The target was dihydrofolate reductase.

Target sequence: MAWQNVKVVHVVAMDKNHCIGKGNALPWHISADLKHFKEITQGGVVIMGRKTLESMGRALPNRVNWVITRDINWHFDGVKIAYSIEDALNAALEDAKNTEKQALFIIGGGEIFKQTLSIADRLELTHVDLDVQGDAHYPTIPSEFHKTASEQQVDEKSGTSFEFATYKK

Starting binder sequence: DRLLPLDEAREAVRRLNEFYEEVLRYYEEFERAGELSEEDEIFLRRLITKIYIEIIMTGDPEEFTEDDYAYYRELVDEYDEFLRRQ

Computed backbone of the complex, before any changes:
């Protein structure tokens, strides 16, 4: 089903191995990347799995926060809860229509990225030039996605190189 | 949600940054010394991640709310409890 004018957008940073997390914590701290994430998603609608919310510690301010879980007894202040990805997407669509972003931002974790990749319209990926041993990963990028924008940077504090990359079909 | 008065918000943001540096210093010192259990390392990395997210997401004093302050206090309490267990 077409999401009308609302786009499904993945937003995530990953290393050379597609690692996105370790022990429910960020495997690196690159200020420019997290600011980039904030700028993309602020004022919008974010969709995530329960573990991603728990690693952040609370609902992200200035956004509508949708959390997907199978646990009907799970509660968390400041979030809207859905019990399937399809239900989350359908319900969050109404929220997204009331924002300037006109988008549903998928922000993790690995399983949610995997299950929503087939319906994603755009991927906002940060490629971090690291090789971290972690326990959460982004799926293989499908060949129908092509890099349409690229911005290379270096994190001054750590010296780590990274790239903001936009992919579209 | 209500904004903090600007002077109070500026002080809170400053203290949030100081808190990040304090927890990070503790983590780096004890990790270098080989004195962190696996459980304590996981706890500290998670706490540092949460503080870091708050610095970026709530670092503008003009947008800093009472809920932001309350959450910062919760993170401080988590760290204080951790220290008491050491």
């Amino acid at each position: 089903m077409a999401w009308q004018n609302v786009k499904v957008v993945h937003v995530v940073a990953m290393d050379k191995n597609h690692c996105i997390g370790k022990g429910n914590a960020l495997p690196w701290h690159i200020s420019a990347d997290l600011k980039h994430f904030k700028e993309i998603t602020q004022g919008g609608v974010v969709i995530m799995g329960r573990k991603t919310l728990e690693s952040m510690g609370r609902a992200l301010p200035n956004r509508v926060n949708w959390v997907i879980t199978r646990d009907i007894n799970w509660h968390f202040d400041g979030v809207k809860i859905a019990y399937s990805i399809e239900d989350a997407l359908n319900a969050a669509l109404e929220d997204a229509k009331n924002t300037e972003k006109q988008a549903l931002f998928i922000i993790g974790g690995g399983e949610i990225f995997k299950q929503t990749l087939s319906i994603a319209d755009r991927l906002e990926l940060t490629h971090v030039d690291l090789d971290v041993q972690g326990d959460a990963h982004y799926p293989t990028i499908p060949s129908e996605f092509h890099k349409t924008a690229s911005e290379q940077q270096v994190d001054e504090k750590s010296g780590t190189s990274f790239e903001f990359a936009t992919y579209k079909k | 949600d209500r904004l903090l008065p600007l002077d109070e918000a500026r002080e809170a943001v400053r203290r949030l940054n100081e808190f990040y540096e304090e927890v990070l210093r503790y983590y780096e010192e004890f990790e270098r010394a080989g004195e962190l259990s696996e459980e304590d390392e996981i706890f500290l990395r998670r706490l540092i991640t949460k503080i870091y997210i708050e610095i970026i997401m709530t670092g503008d004093p003009e947008e800093f709310t009472e809920d932001d302050y309350a959450y910062y206090r919760e993170l401080v309490d988590e760290y204080d409890e951790f220290l008491r267990r050491q």

All structures and effects on binding described here were computed by a prediction model, not measured in a laboratory.

## Round 1

The edit I48->S, in binder helix 2, was predicted to be neutral relative to the starting design, which remained the reference (the best design so far). Isoleucine had rested against target H29, whereas the smaller serine hardly reached it. This contact therefore seemed to contribute little.

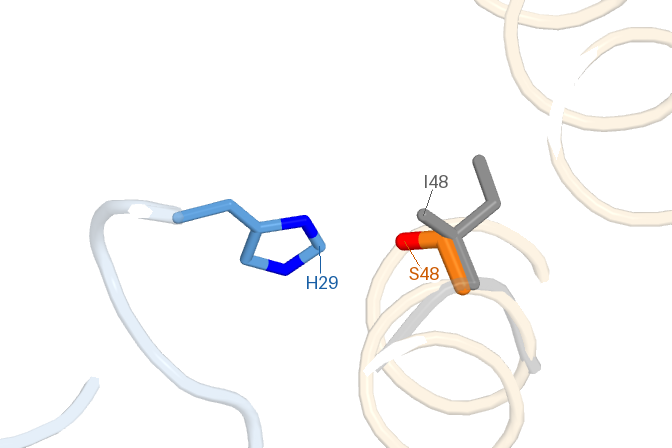
I48->S beside target H29, with the old side chain in gray, the new one in orange and the target residue in blue. Only one of the repeated predictions is pictured each time, with dashes for its possible hydrogen bonds; some don't hold up in repeat predictions, and the text doesn't count them.

## Round 2

Together, I56->T in helix 2 and Y71->W in helix 3 were predicted to be neutral, and neither was kept. Threonine still touched target L34 and K35, but the backbone hydrogen bond from binder position 56 to target K38 disappeared. Tryptophan likewise stayed against target G57 and R58 while losing tyrosine's hydrogen bond to the G57 backbone. The preserved packing may have mattered more than either bond.

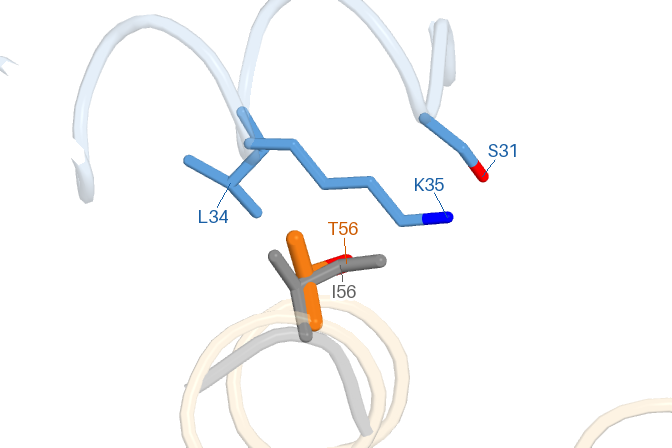
I56->T with target S31, L34 and K35.

## Round 3

The helix 2 edits I53->Y and M57->F were predicted to be beneficial, and the resulting design became the reference. Binder I53 had touched only target M56, whereas tyrosine also reached target L26 and L34. Phenylalanine retained methionine's contacts with target L34, F37, K38, L60 and P61 and added R63, although the backbone hydrogen bond to K38 was lost. Binder K50 also lost contact with target M56. The aromatic rings plausibly filled this largely hydrophobic surface more completely, but their separate contributions were not resolved.

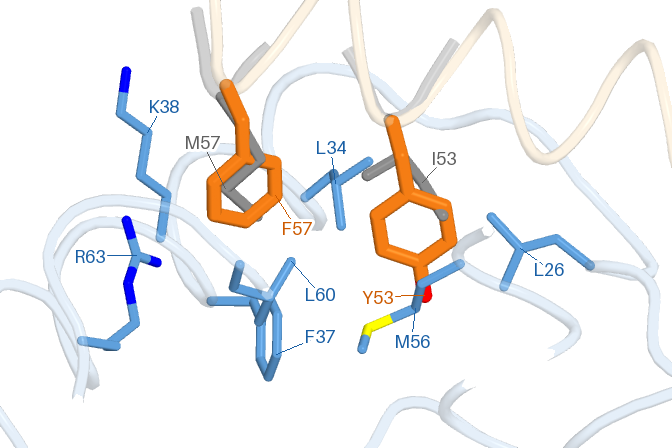
I53->Y and M57->F among target L26, L34, F37, K38, M56, L60 and R63.

## Round 4

Combining I42->W and E54->K in helix 2 was predicted to be deleterious, so both were discarded. Tryptophan gave position 42, previously without a stable partner, a contact with target G23. Lysine abolished the salt bridge from binder E54 to target R58 and found no lasting replacement. The bridge from binder D68 to the same arginine also vanished, as did the hydrogen bond from binder Y71 to target G57. Reversing a charge beside the positive arginine was the likelier cause.

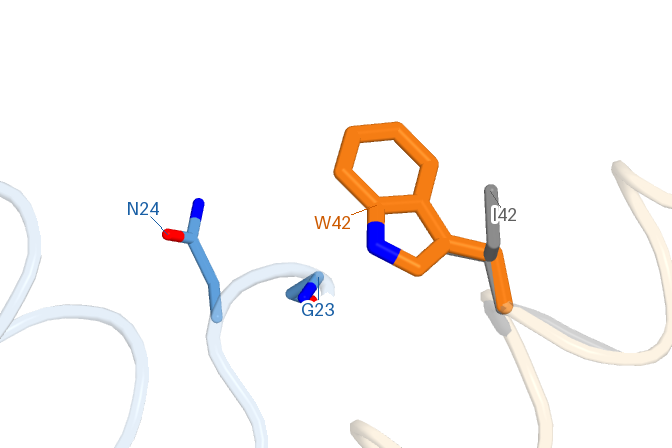
I42->W near target G23 and N24.

## Round 5

The pair K50->N and I56->S, both in helix 2, was predicted to be strongly deleterious and was rejected. Asparagine exchanged lysine's contact with target G57 for hydrogen bonds to the backbone of target E54 and S55. Serine kept only target L34, giving up isoleucine's contacts with S31 and K35 and its backbone hydrogen bond to K38. Binder F57 also lost target L34, and new contacts from binder T49, Y52 and Y53 did not compensate. Since threonine had been tolerated at position 56, serine may have been too small, although the edit at position 50 could equally have been responsible.

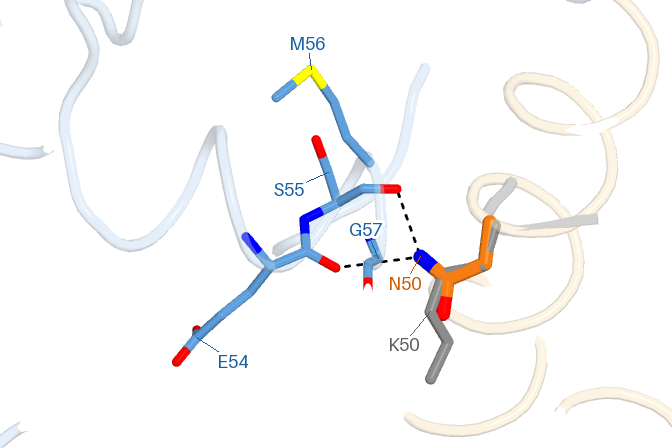
K50->N with target E54, S55, M56 and G57.

## Round 6

E81->D, in helix 3, was predicted to be neutral and was not adopted. Neither side chain engaged the target consistently, and the edit shortened the residue without altering its charge.

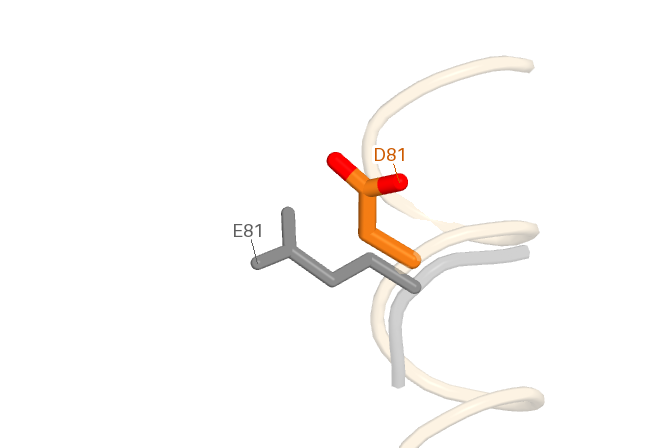
E81->D, with no target residue near enough to be drawn.

## Round 7

Introduced together in helix 2, R46->S and T58->H were predicted to be beneficial, and both entered the reference. Threonine had only grazed target R58, whereas histidine hydrogen-bonded to it and lay against both it and target P61. Serine gave up arginine's hydrogen bond to the target G23 backbone and its contact with N24, and only brushed target A25.

Elsewhere, binder R45 gained a hydrogen bond to the target L26 backbone and binder Y52 gained packing against target S31, while binder Y71 lost its bond to target G57. The histidine ring offered the more direct explanation, but neither edit was tested alone.

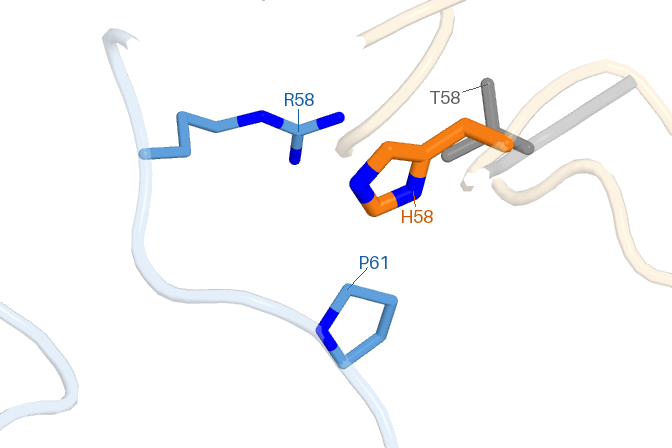
T58->H beside target R58 and P61.

## Round 8

The prediction for F57->N with H58->Q was strongly deleterious, and the reference stood. Asparagine touched target P61 and hydrogen-bonded to R63, but abandoned target L34, F37, K38 and L60. Glutamine retained target P61 and lost both interactions with target R58. The hydrogen bond from binder Y20 to target H29 also disappeared. Polar amides apparently could not replace two adjacent rings on this largely nonpolar patch.

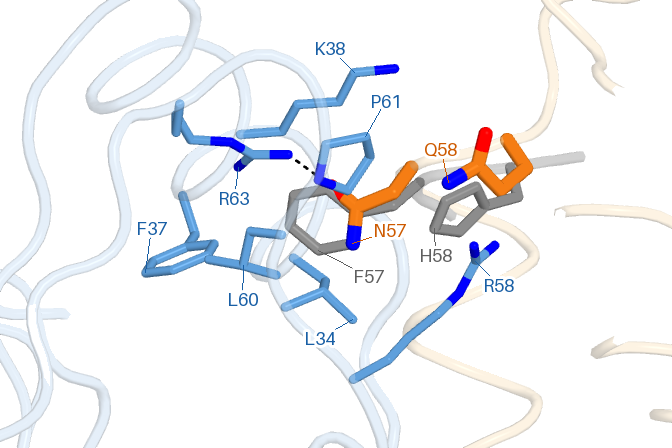
F57->N and H58->Q among target L34, F37, K38, R58, L60, P61 and R63.

## Round 9

E35->L, in a binder loop, and S46->Q, in helix 2, were jointly predicted to be neutral and were not retained. Binder position 35 had no persistent target contact before or after. Glutamine restored the hydrogen bond to the target G23 backbone once made by binder R46, suggesting that this bond was of little value.

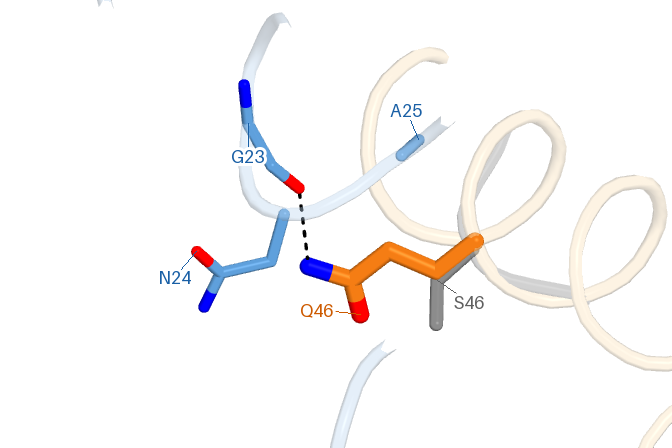
S46->Q with target G23, N24 and A25.

## Round 10

On its own, E35->L was again predicted to be neutral, leaving the reference unchanged. Neither glutamate nor leucine held a contact with the target. This made it unlikely that the preceding round had concealed two opposing effects.

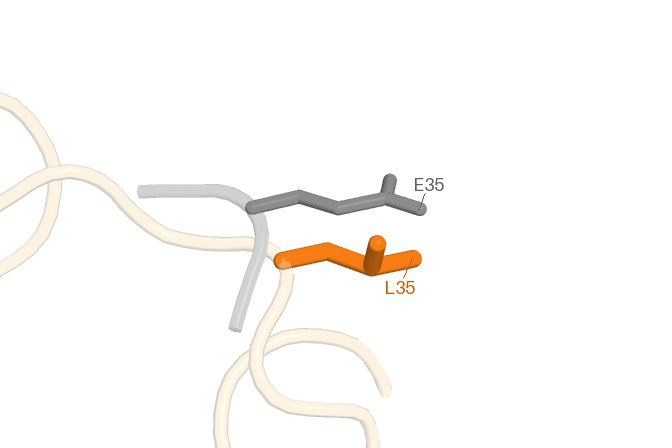
E35->L, with no target residue close enough to show.

## Round 11

The helix 2 edits I48->L and Y52->L were predicted to be neutral and were set aside. Binder L48 met target H29 as isoleucine had. Binder L52 kept target H29 and L34, but lost tyrosine's packing against L26 and S31 and its hydrogen bonds to the I30 and S31 backbone. Binder Y53 gained target L60, while binder F57 lost target L34 and binder Y20 lost its bond to target H29. A smaller hydrophobic residue thus seemed adequate at position 52.

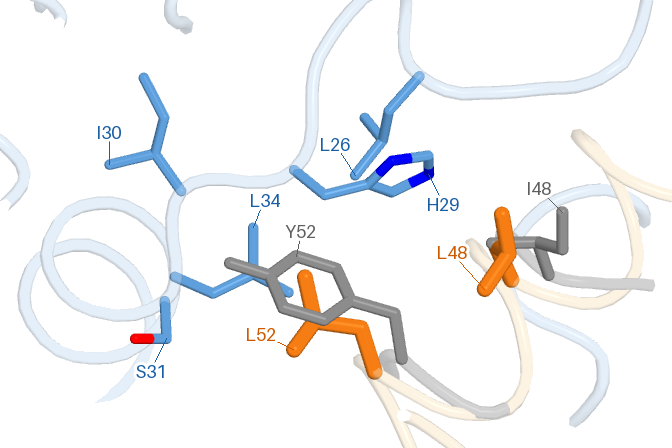
I48->L and Y52->L with target L26, H29, I30, S31 and L34.

## Round 12

A neutral effect was predicted for R45->F with Y52->F, both in helix 2, and the reference was kept. Binder F45 lay against target A25, P27 and H29, replacing arginine's contact with target K22 and its hydrogen bond to the L26 backbone. Binder F52, lacking a hydroxyl, lost both bonds to the target backbone, but preserved tyrosine's packing and added target I30. Binder E41 gained a salt bridge to target K22, and binder T49 replaced Y20 as a hydrogen-bond partner of target H29. The edits could have been individually minor or mutually offsetting.

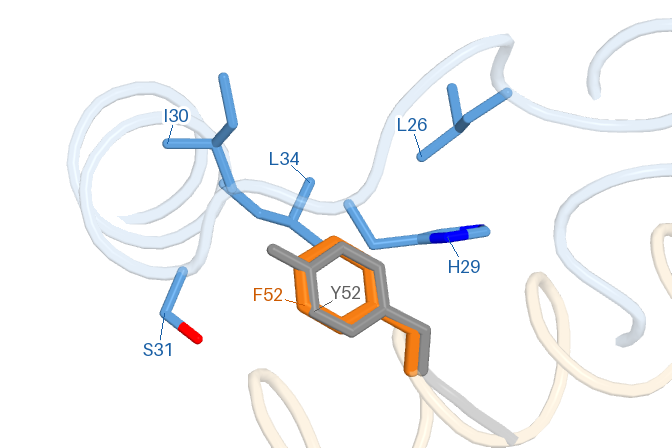
Y52->F with target L26, H29, I30, S31 and L34.

## Round 13

In helix 1, Y20->T and E21->D were predicted to be neutral and were not carried forward. Threonine lost tyrosine's packing and hydrogen bond with target H29, while aspartate maintained the salt bridge to target K157. Binder Y52 also lost its contact with target L26 and its bonds to the I30 and S31 backbone, again suggesting that those bonds were dispensable.

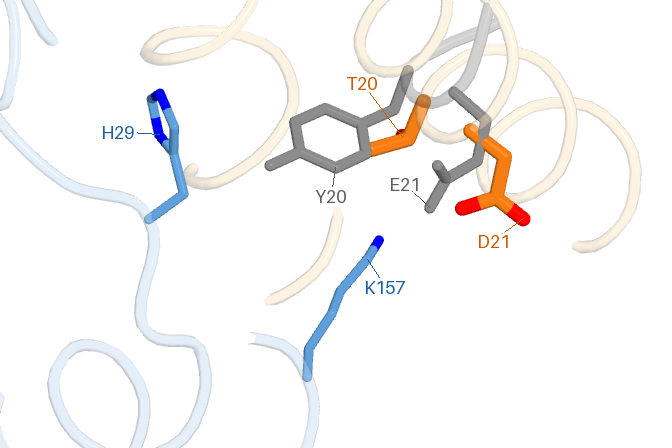
Y20->T and E21->D with target H29 and K157.

## Round 14

H58->M in helix 2, combined with Y71->E in helix 3, was predicted to be strongly deleterious, and both edits were dropped. Methionine still touched target R58 and P61 but lacked histidine's hydrogen bond. Glutamate lost target G57 and stayed against target R58 without forming a salt bridge. Binder R45 also lost its bond to target L26. Rings may have suited this target loop better than flexible chains, and another acid near binder E54 and D68 may have been unfavorable, but the two edits could not be separated.

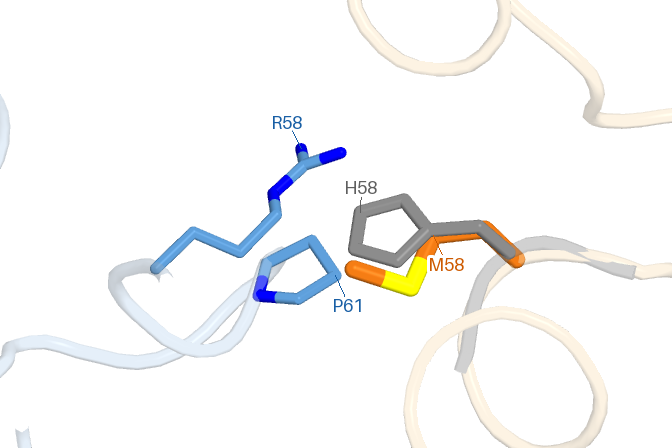
H58->M beside target R58 and P61.

## Round 15

Y52->L paired with H58->F was predicted to be neutral, so the reference did not change. Leucine again kept only target H29 and L34, with the same shifts at binder Y20, Y53 and F57 as in round 11. Phenylalanine lay against target R58 and P61 without a hydrogen bond. Binder L24 gained a contact with target K157, and binder E41 a salt bridge to target K22. Unless these gains masked a loss, ring packing at binder position 58 appeared sufficient without the bond.

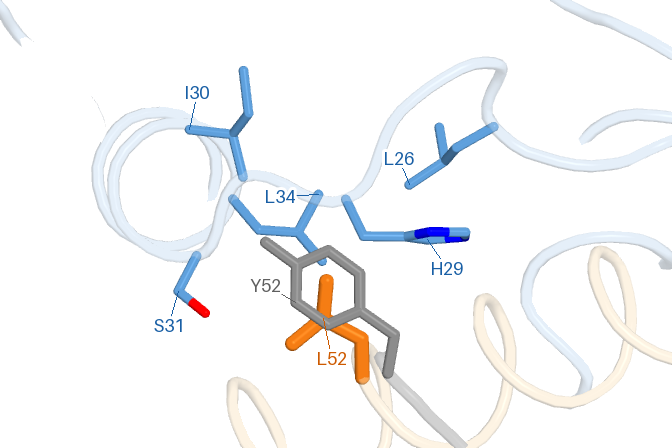
Y52->L among target L26, H29, I30, S31 and L34.

## Round 16

The combination of R45->S and Y52->L was predicted to be neutral and was not adopted. Serine lost target K22 but kept a hydrogen bond to the target L26 backbone and added bonds to target H29. Leucine touched target H29, S31 and L34, without tyrosine's hydrogen bonds or its contact with L26. Binder E38 formed a salt bridge to target K22, and binder Y53 reached target L60. Conversely, binder T49 lost target A25 and its bond to L26, and binder Y20 its bond to target H29. Gains and losses seemed to balance.

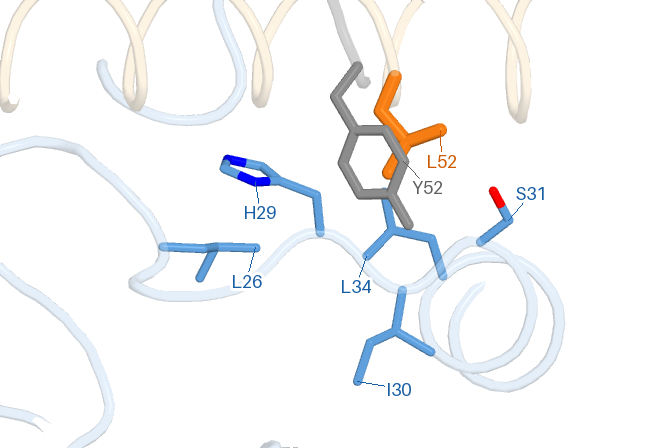
Y52->L beside target L26, H29, I30, S31 and L34.

## Round 17

Made alone, Y52->F was predicted to be beneficial and was taken into the reference. The ring retained target L26, H29, S31 and L34 and added I30, while the hydrogen bonds to the I30 and S31 backbone disappeared. Binder Y53 gained target L60, and binder Y20 lost its bond to target H29.

Tyrosine's bonds may not have repaid the cost of burying its hydroxyl. Leucine had also removed that group but covered less of the target, which could explain its neutral results. The comparison with round 12 suggested that R45->F had cancelled the benefit there.

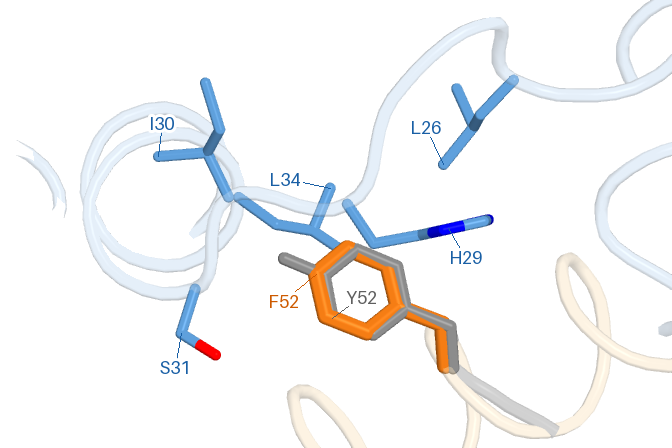
Y52->F among target L26, H29, I30, S31 and L34.

## Final design and target preferences

The round 17 design was the best overall and was predicted to be far better than the start, with a confidently modelled interface. It carried R46->S, Y52->F, I53->Y, M57->F and T58->H, all in helix 2.

Final binder sequence: DRLLPLDEAREAVRRLNEFYEEVLRYYEEFERAGELSEEDEIFLRSLITKIFYEIIFHGDPEEFTEDDYAYYRELVDEYDEFLRRQ

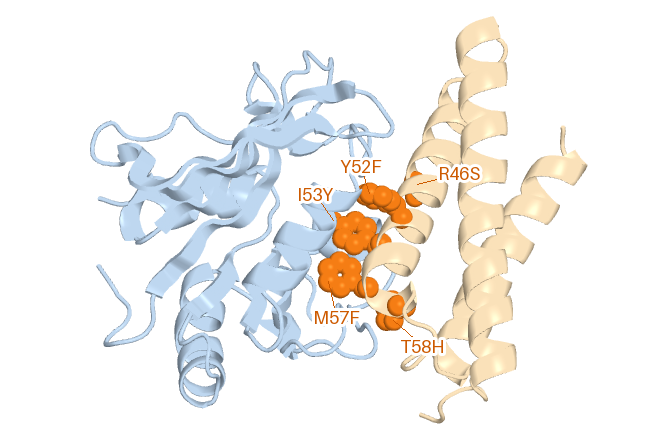
The final complex, with the target in pale blue, the binder in pale orange and side chains that differ from the start as orange spheres.

The predictions favored an aromatic face on binder helix 2: F52 against target L26 and H29 to S31, Y53 against target L26, M56 and L60, and F57 against target F37, K38, L60, P61 and R63. All three, along with binder I56, converged on target L34. Around target R58, they favored a ring at binder position 58 (histidine or phenylalanine), an aromatic residue at 71 and acids at 54 and 68. Binder R45 and T49 bonded to the target L26 backbone, while binder positions 20, 21, 35, 46, 48 and 81 tolerated the substitutions tried.

The predictions disfavored polar amides at binder positions 57 and 58, lysine at 54 with tryptophan at 42, serine at 56 with asparagine at 50, and methionine at 58 with glutamate at 71, each tested only as a pair. Overall, they favored broad hydrophobic packing and acidic partners for target R58 over additional hydrogen bonds.